Client: The target is arsenate reductase from unclassified Xanthomonadales.

Target sequence: MRANDQPPVEMFGLEHCDTCKKARKWLATAGIAVRFSDYRQQPIAGEQLKAWGTELGWEALVNRSGTTWRNLLPQRQHPGTAAEYVLLVRENPSLLRRPILLVDGKVTLGFSHGLYEKLFA

Starting binder: QNQEEEDEEEFRALIRLLIRLLIALRQAKNNGNPRMAAKLKKEIRAIIRRIREVMRRMRRRKQ

The predicted pose of the binder on its target:
Amino acid sequence: MRANDQPPVEMFGLEHCDTCKKARKWLATAGIAVRFSDYRQQPIAGEQLKAWGTELGWEALVNRSGTTWRNLLPQRQHPGTAAEYVLLVRENPSLLRRPILLVDGKVTLGFSHGLYEKLFA
Amino acid sequence: QNQEEEDEEEFRALIRLLIRLLIALRQAKNNGNPRMAAKLKKEIRAIIRRIREVMRRMRRRKQ
């Protein structure tokens, strides 16, 4: 692989999220260019969210353990379709696990030093 | 999928959600749970507003 043939690295997250900031700093220190998109300001396309939900499972993609989820009406806690999950995430961006890193078509959720060290080894 | 198909899917999801919320509202009233009924009414109004917004987008696209 030539030095200039690296696949593009995209990251979706929230600009002021500490975990996203740590991931971006790690990439910068490693010399890896990344396109960052704040999905509260630039919502992720519904088709992309559905693809990730299908590939990863909605339980992996959607954070069900926080206050935002617990405060939902019970009728919103059992989405019946992928489209309803998309509605929920767009209404409540904090429900989406972050950062979402996309490298050469592969999706990685979350950040840790070990995770990224293995991903870019 | 193009934007038209996404709007149609959003519309159908909102309609199905609205039906579930209306059923839940009827149940809350029957069970004498005014706090839940109030929460459901607020959610229902928000969902109806979103349905109107999606319908406006879809009508504009046809013109």
């Amino acid at each position: 692989m030539r030095a200039n043939d690296q696949p593009p690295v995209e990251m979706f997250g929230l600009e002021h999220c500490d975990t996203c900031k740590k991931a971006r700093k790690w990439l910068a220190t490693a010399g890896i260019a990344v396109r960052f998109s704040d999905y509260r300001q630039q919502p992720i396309a519904g088709e992309q969210l559905k693809a990730w939900g299908t590939e990863l499972g909605w339980e992996a993609l959607v954070n069900r353990s926080g206050t935002t989820w617990r405060n939902l009406l019970p009728q919103r806690q059992h989405p019946g379709t992928a489209a309803e999950y998309v509605l929920l995430v767009r209404e409540n961006p904090s429900l989406l696990r972050r950062p979402i890193l996309l490298v050469d078509g592969k999706v990685t959720l979350g950040f840790s030093h070990g995770l990224y060290e293995k991903l870019f080894a | 999928q193009n934007q038209e198909e996404e709007d149609e899917e959003e519309f159908r999801a909102l309609i199905r959600l609205l039906i579930r919320l209306l059923i839940a509202l009827r149940q809350a009233k029957n069970n004498g749970n005014p706090r839940m009924a109030a929460k459901l009414k607020k959610e229902i109004r928000a969902i109806i507003r979103r349905i109107r917004e999606v319908m406006r987008r879809m009508r504009r696209r046809k013109q």

Consultant: All the structures and outcomes here come from computation, so none reflects a measured affinity.

Client: What does L17I do in the binder's first helix?

Consultant: It is predicted to improve binding, and this variant becomes the parent, the design that further substitutions build on and are compared with. Leucine rests against target R76, while isoleucine also reaches target E84. Branching closer to the backbone may fit this spot better.

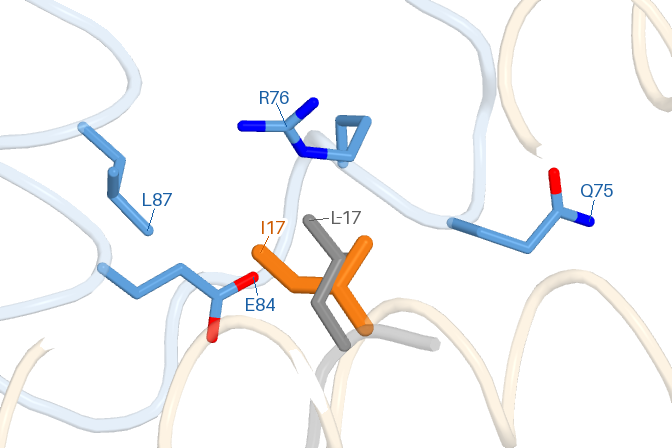
L17I near target Q75, R76, E84 and L87, with the old side chain gray, the new one orange and target residues blue. Each close-up shows one of several predicted models, with close polar atoms joined by dashes; the text counts only contacts that most of the models share.

Client: What about L14V, L21S and A24T?

Consultant: Together they are predicted to impair binding, so the parent stays. The shorter V14 only grazes target L87, and T24 has less contact with target Q75 than alanine does. S21 adds a hydrogen bond to Q75, and binder M36 meets target P74, but these gains apparently cannot repay the lost packing.

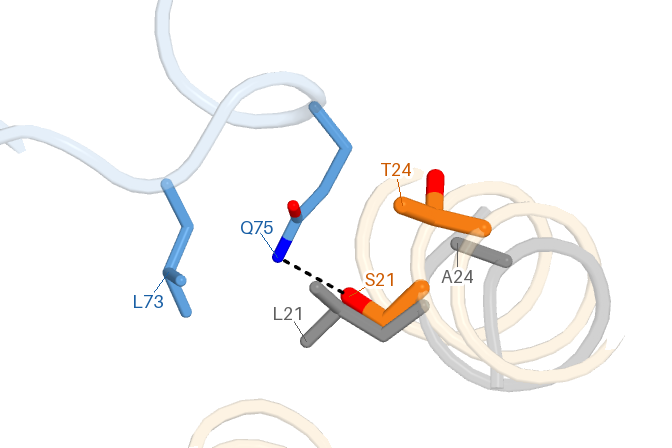
L21S and A24T beside target L73 and Q75.

Client: How do E9S, R20H and E43Q fare?

Consultant: This variant is predicted to impair binding and is dropped. Positions 9 and 20 lose their salt bridges to target K50 and E84, respectively, and position 43 trades its bridge to target R76 for a hydrogen bond. Binder E6 and R16 take over K50 and E84, seemingly without making up the difference.

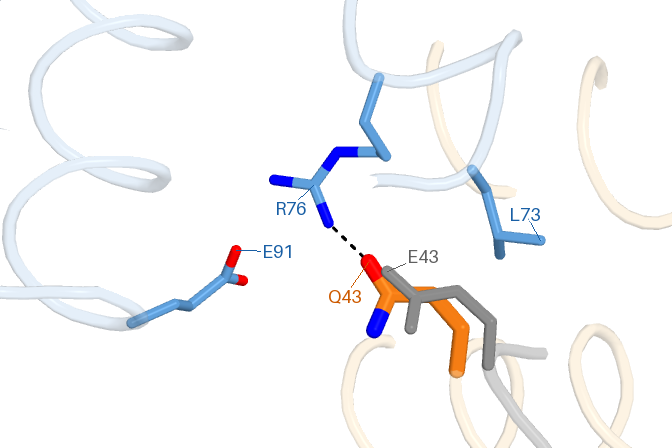
E43Q with target L73, R76 and E91.

Client: And N2D, E6I and E43D?

Consultant: The prediction is impaired binding, so none is kept. I6 still touches target E47 but loses the glutamate's hydrogen bond to its backbone, and D2 gives up a faint contact with E47. D43 preserves the salt bridge to target R76. The lost hydrogen bond may matter, though its effect is not isolated.

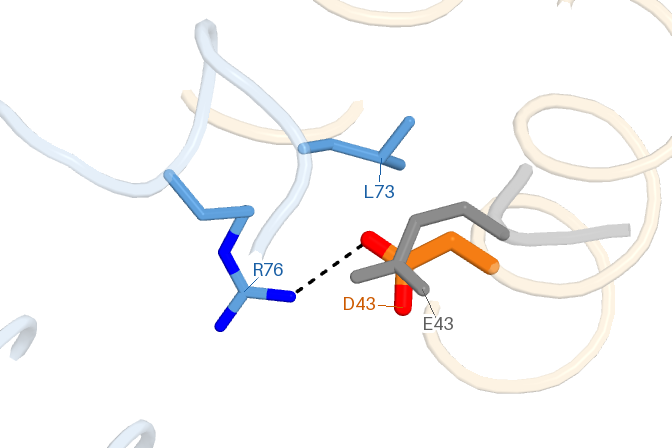
E43D next to target L73 and R76.

Client: What happens with A13S, A24G and K39R?

Consultant: Predicted binding is about the same, and the parent stands. S13 exchanges packing against target A83 for a hydrogen bond to target T81, while G24 hardly reaches target Q75. R39 lies against target L73 and hydrogen-bonds to the backbone of target N71. Gains and losses may cancel.

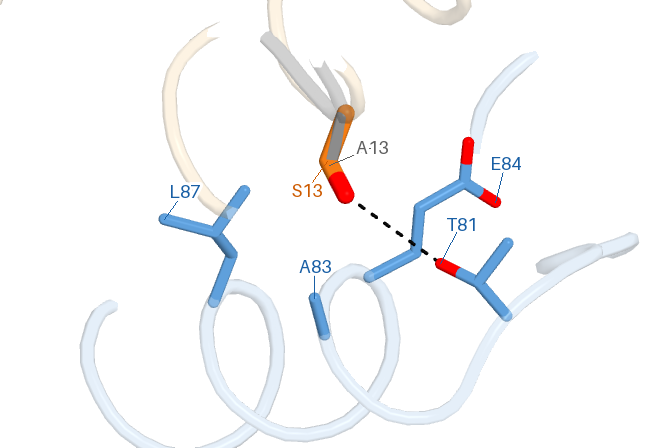
A13S among target T81, A83, E84 and L87.

Client: Suppose K39R comes with E9K and L40Y?

Consultant: That combination is predicted to impair binding and is set aside. K9 replaces the salt bridge to target K50 with a like charge, a plausible cost even though binder E6 picks up K50. R39 repeats its new contacts. Y40 adds a hydrogen bond to target Q75, but binder L21 loses its packing there.

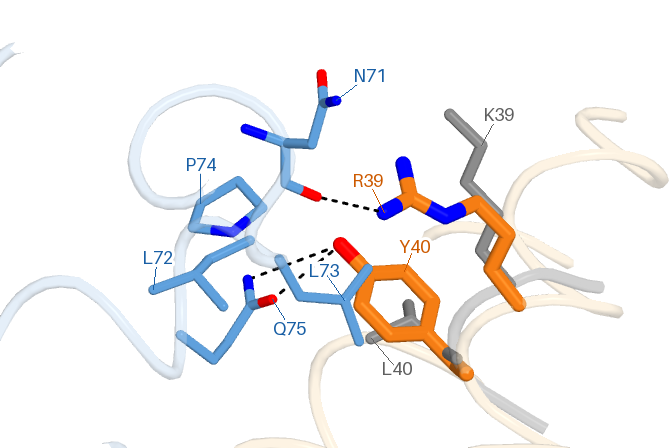
L40Y and K39R along target N71, L72, L73, P74 and Q75.

Client: What do E9D, E43H and M55R give?

Consultant: They are predicted to improve binding, and all three enter the parent. The shorter D9 keeps the salt bridge to target K50 without sitting close to the acidic target E47. In the second helix, H43 stays against target L73, giving up both a bridge to target R76 and a like-charge encounter with target E91. Less repulsion may explain the gain, along with a new bridge from binder E6 to K50. R55 has no stable target contact.

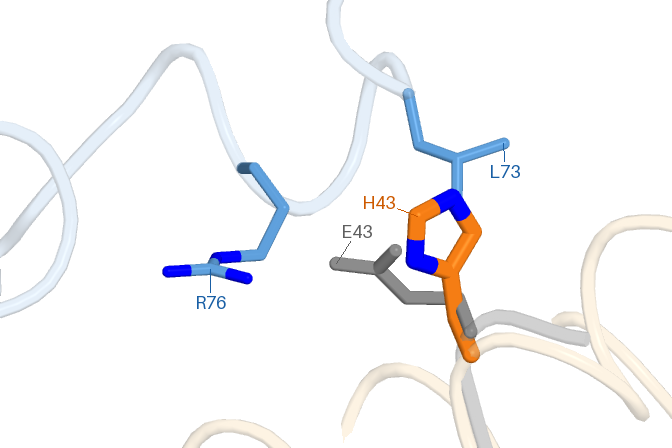
E43H beside target L73 and R76.

Client: How about R20A, L40Y and H43W?

Consultant: These are predicted to impair binding severely, so the parent is retained. Alanine still touches target Q75 but cannot supply arginine's hydrogen bond to that backbone or its salt bridge to target E84. That loss probably outweighs Y40's hydrogen bond to Q75 and a bridge gained between binder R50 and target E91. W43, like histidine, leans on target L73.

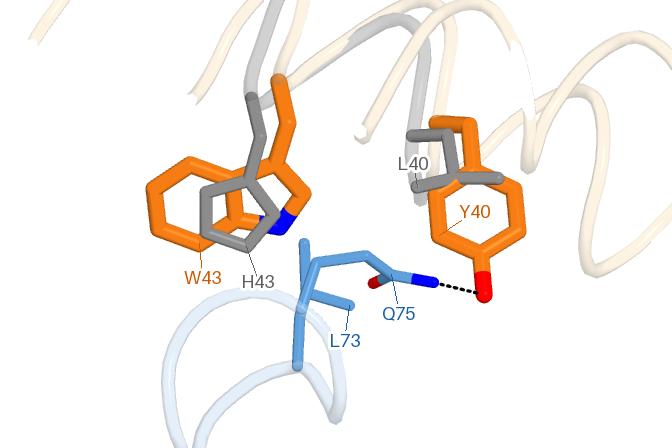
L40Y and H43W with target L73 and Q75.

Client: What does D9I do alone?

Consultant: It is predicted to impair binding, and D9 stays. Isoleucine merely brushes target K50 and A83, and K50 loses its salt bridges to both position 9 and binder E6. As a lone substitution, it gives more direct evidence that an acid suits this position.

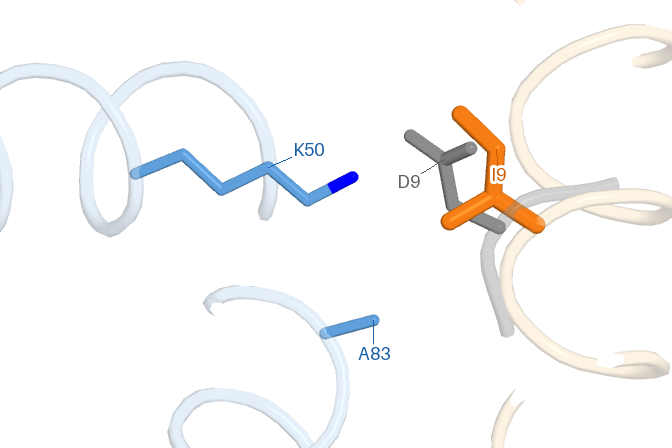
D9I near target K50 and A83.

Client: And R56A?

Consultant: It leaves predicted binding essentially unchanged and is not adopted. Neither side chain at this second-helix position makes lasting contact with the target.

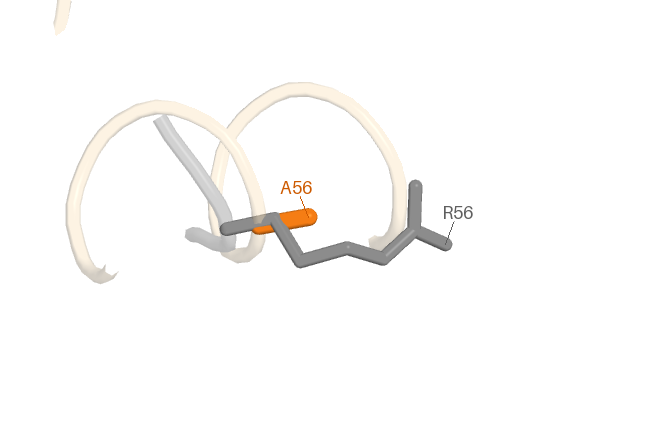
R56A, with no target residue close enough to draw.

Client: What comes of A24Q with K39M?

Consultant: The pair is predicted to impair binding greatly and is discarded. Q24 still meets target Q75, and M39 settles against target L73 while binder L40 loses that contact. Farther away, binder E6 switches from target K50 to R90. The larger residue at 24 might shift the binder, but the local contacts do not explain so large a drop.

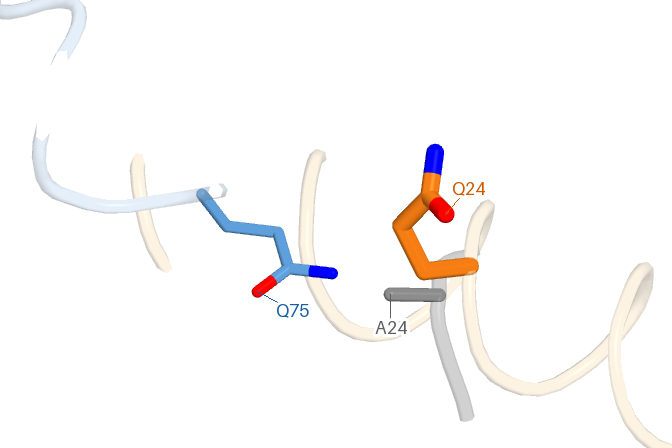
A24Q beside target Q75.

Client: What about A13F, R16K and R20Y?

Consultant: They are predicted to impair binding sharply, and the parent stays. The variant cannot be placed reliably on the target, so its contacts are unknown. In the parent, A13 sits against target A83, R16 skims target T81, and R20 holds target Q75 and E84. Crowding at 13 and losing arginine at 20 are both plausible causes.

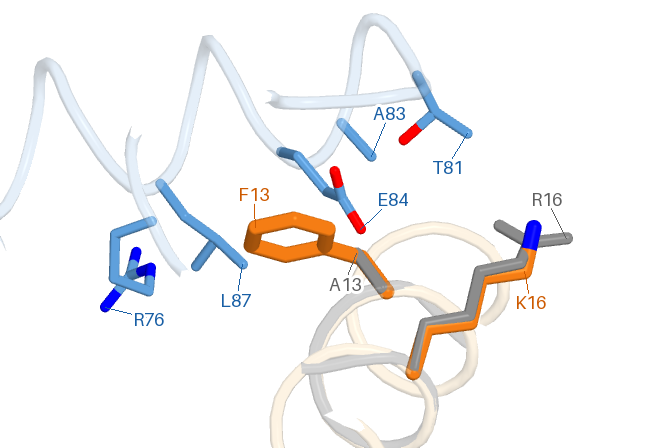
A13F and R16K laid onto the parent's pose, with target R76, T81, A83, E84 and L87.

Client: How does the variant with E6D and E10Q compare?

Consultant: Binding is predicted to be impaired, so it is not kept. D6 pairs with target R90, leaving behind glutamate's contacts with target G46, E47 and K50. Q10 remains against target L87, and binder R50 gains a bridge to target E91. Either the shorter reach at 6 or the lost charge at 10 could be responsible.

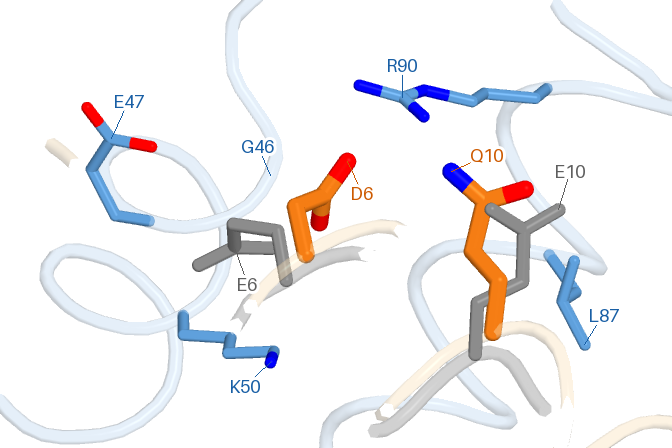
E6D and E10Q with target G46, E47, K50, L87 and R90.

Client: And E10L with I17T?

Consultant: This pair is also predicted to impair binding and is dropped. L10 maintains contact with target L87, but the smaller, polar T17 keeps only target R76 and loses E84. That fits the idea that isoleucine's fuller packing helps, although binder E6 also moves from target K50 to R90.

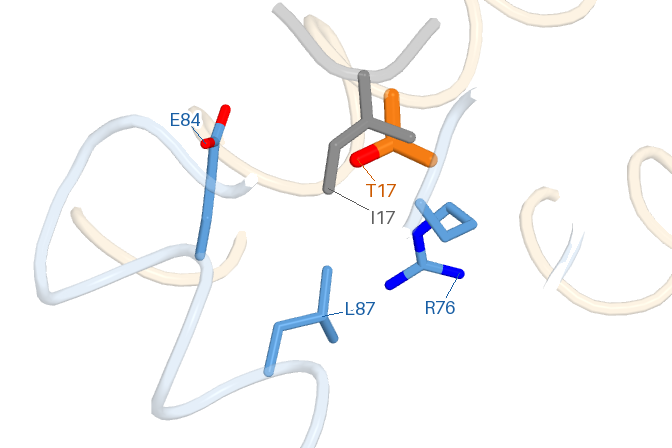
I17T near target R76, E84 and L87.

Client: What do A24G and A46Y do?

Consultant: They are predicted to improve binding, and both join the parent. A46 has no steady partner, whereas tyrosine reaches from the second helix to target E91, lying against it and forming a hydrogen bond. Binder R50 also bridges to E91, though binder E6 loses target K50. G24 has little contact with target Q75, but binder R20 now packs there. Y46 looks the likelier contributor, since A24G also appears in a neutral variant, but neither is tested alone.

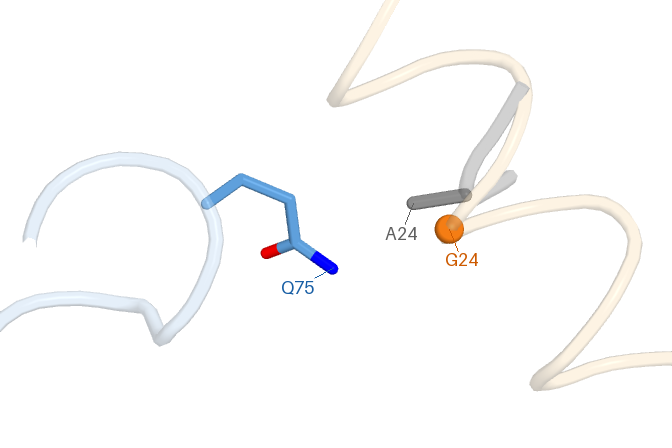
A24G next to target Q75.

Client: What if position 9 returns to glutamate, with D9E?

Consultant: Little change in binding is predicted, so the parent keeps D9. Either acid forms the salt bridge to target K50, suggesting that charge matters more than length here. It also cautions against crediting E9D for the earlier gain.

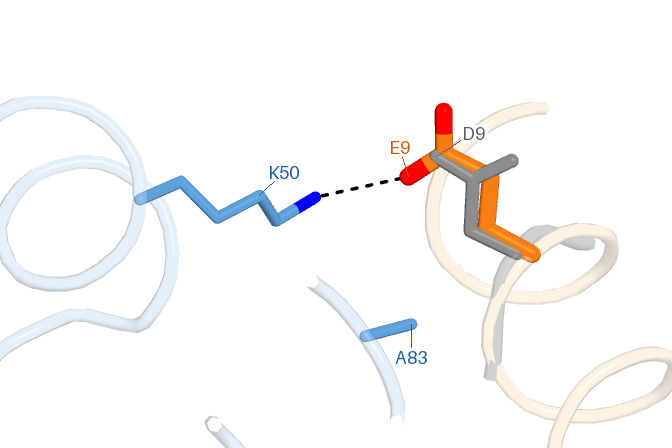
D9E with target K50 and A83.

Client: How about Q1G?

Consultant: Predicted binding holds about level, and Q1 stays. In this parent, the binder's first residue has no persistent target contact, and glycine makes none either.

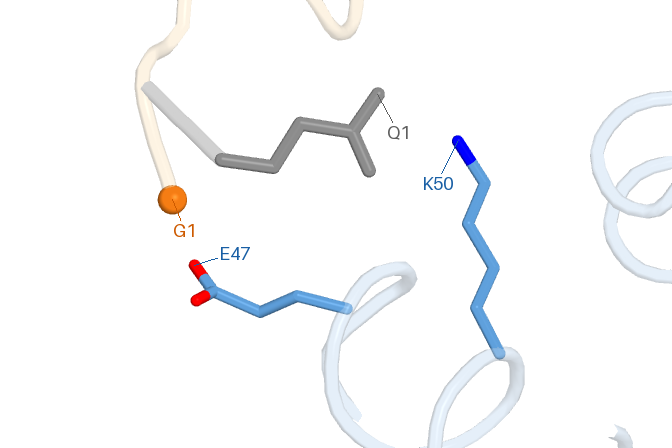
Q1G with target E47 and K50.

Client: What happens with E10D and A13G?

Consultant: They are predicted to impair binding heavily and are rejected. No dependable bound arrangement emerges. In the parent, E10 lies against target L87, and A13 against target A83 and E84. Shortening both may remove that packing, and aspartate and glycine could also destabilize the first helix.

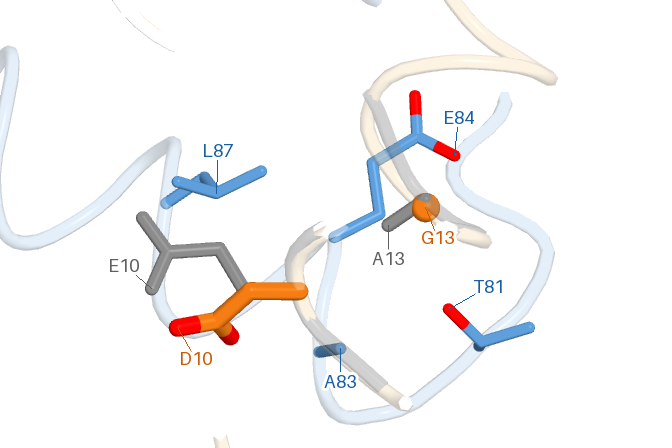
E10D and A13G laid onto the parent's pose, with target T81, A83, E84 and L87.

Client: And L14G, R20Q and L40F?

Consultant: Strongly impaired binding is predicted, so the parent remains. G14 loses target L87, and Q20 touches target Q75 without the backbone hydrogen bond or the salt bridge to target E84. Binder L21 and R50 lose their holds on target Q75 and E91, respectively. F40 reaches Q75 and binder R16 picks up E84, apparently too little to compensate.

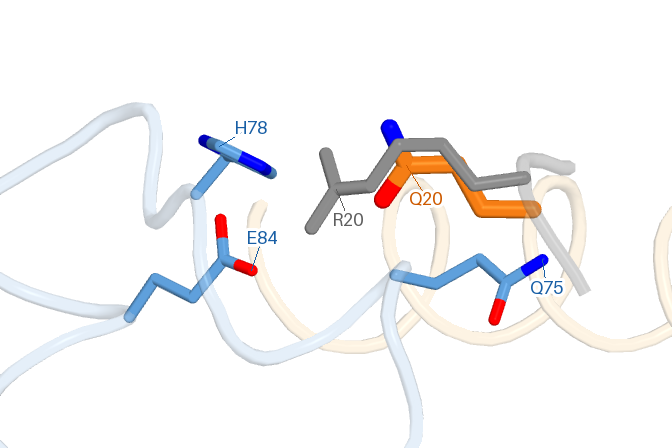
R20Q near target Q75, H78 and E84.

Client: Which design comes out best overall?

Consultant: The parent carrying E9D, L17I, A24G, E43H, A46Y and M55R. It is predicted to bind far better than the starting binder, and its interface is modelled with confidence.

Final binder: QNQEEEDEDEFRALIRILIRLLIGLRQAKNNGNPRMAAKLKKHIRYIIRRIREVRRRMRRRKQ

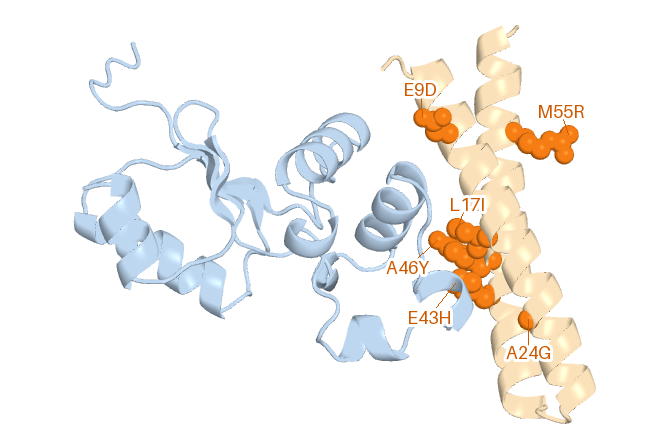
The final complex, with the target pale blue, the binder pale orange and side chains that differ from the start as orange spheres.

Client: So what does this target want from a binder?

Consultant: On the binder's first helix, the predictions favor an acid of either length at 9 for target K50, and isoleucine at 17 against target R76 and E84. Single substitutions support both. Evidence from combined substitutions points to E10 and L14 against target L87, a small residue such as alanine at 13 beside target A83, and L21 against target Q75. Arginine at 20 links the Q75 backbone with E84, and every variant replacing it has poorer predicted binding, though each carries other changes.

On the second helix, they favor L40 and H43 against target L73, with H43 also hydrogen-bonding to target R76 in the final design. Y46 and R50 engage target E91 through a hydrogen bond and a salt bridge, respectively.

The predictions argue against removing the acid at 9. More tentatively, they disfavor shrinking the side chains at 14 and 17, adding bulk at 13 or 24, and trading established packing or salt bridges for an extra hydrogen bond to target Q75. The substitutions at binder positions 1 and 56, which lack steady contacts, make little predicted difference.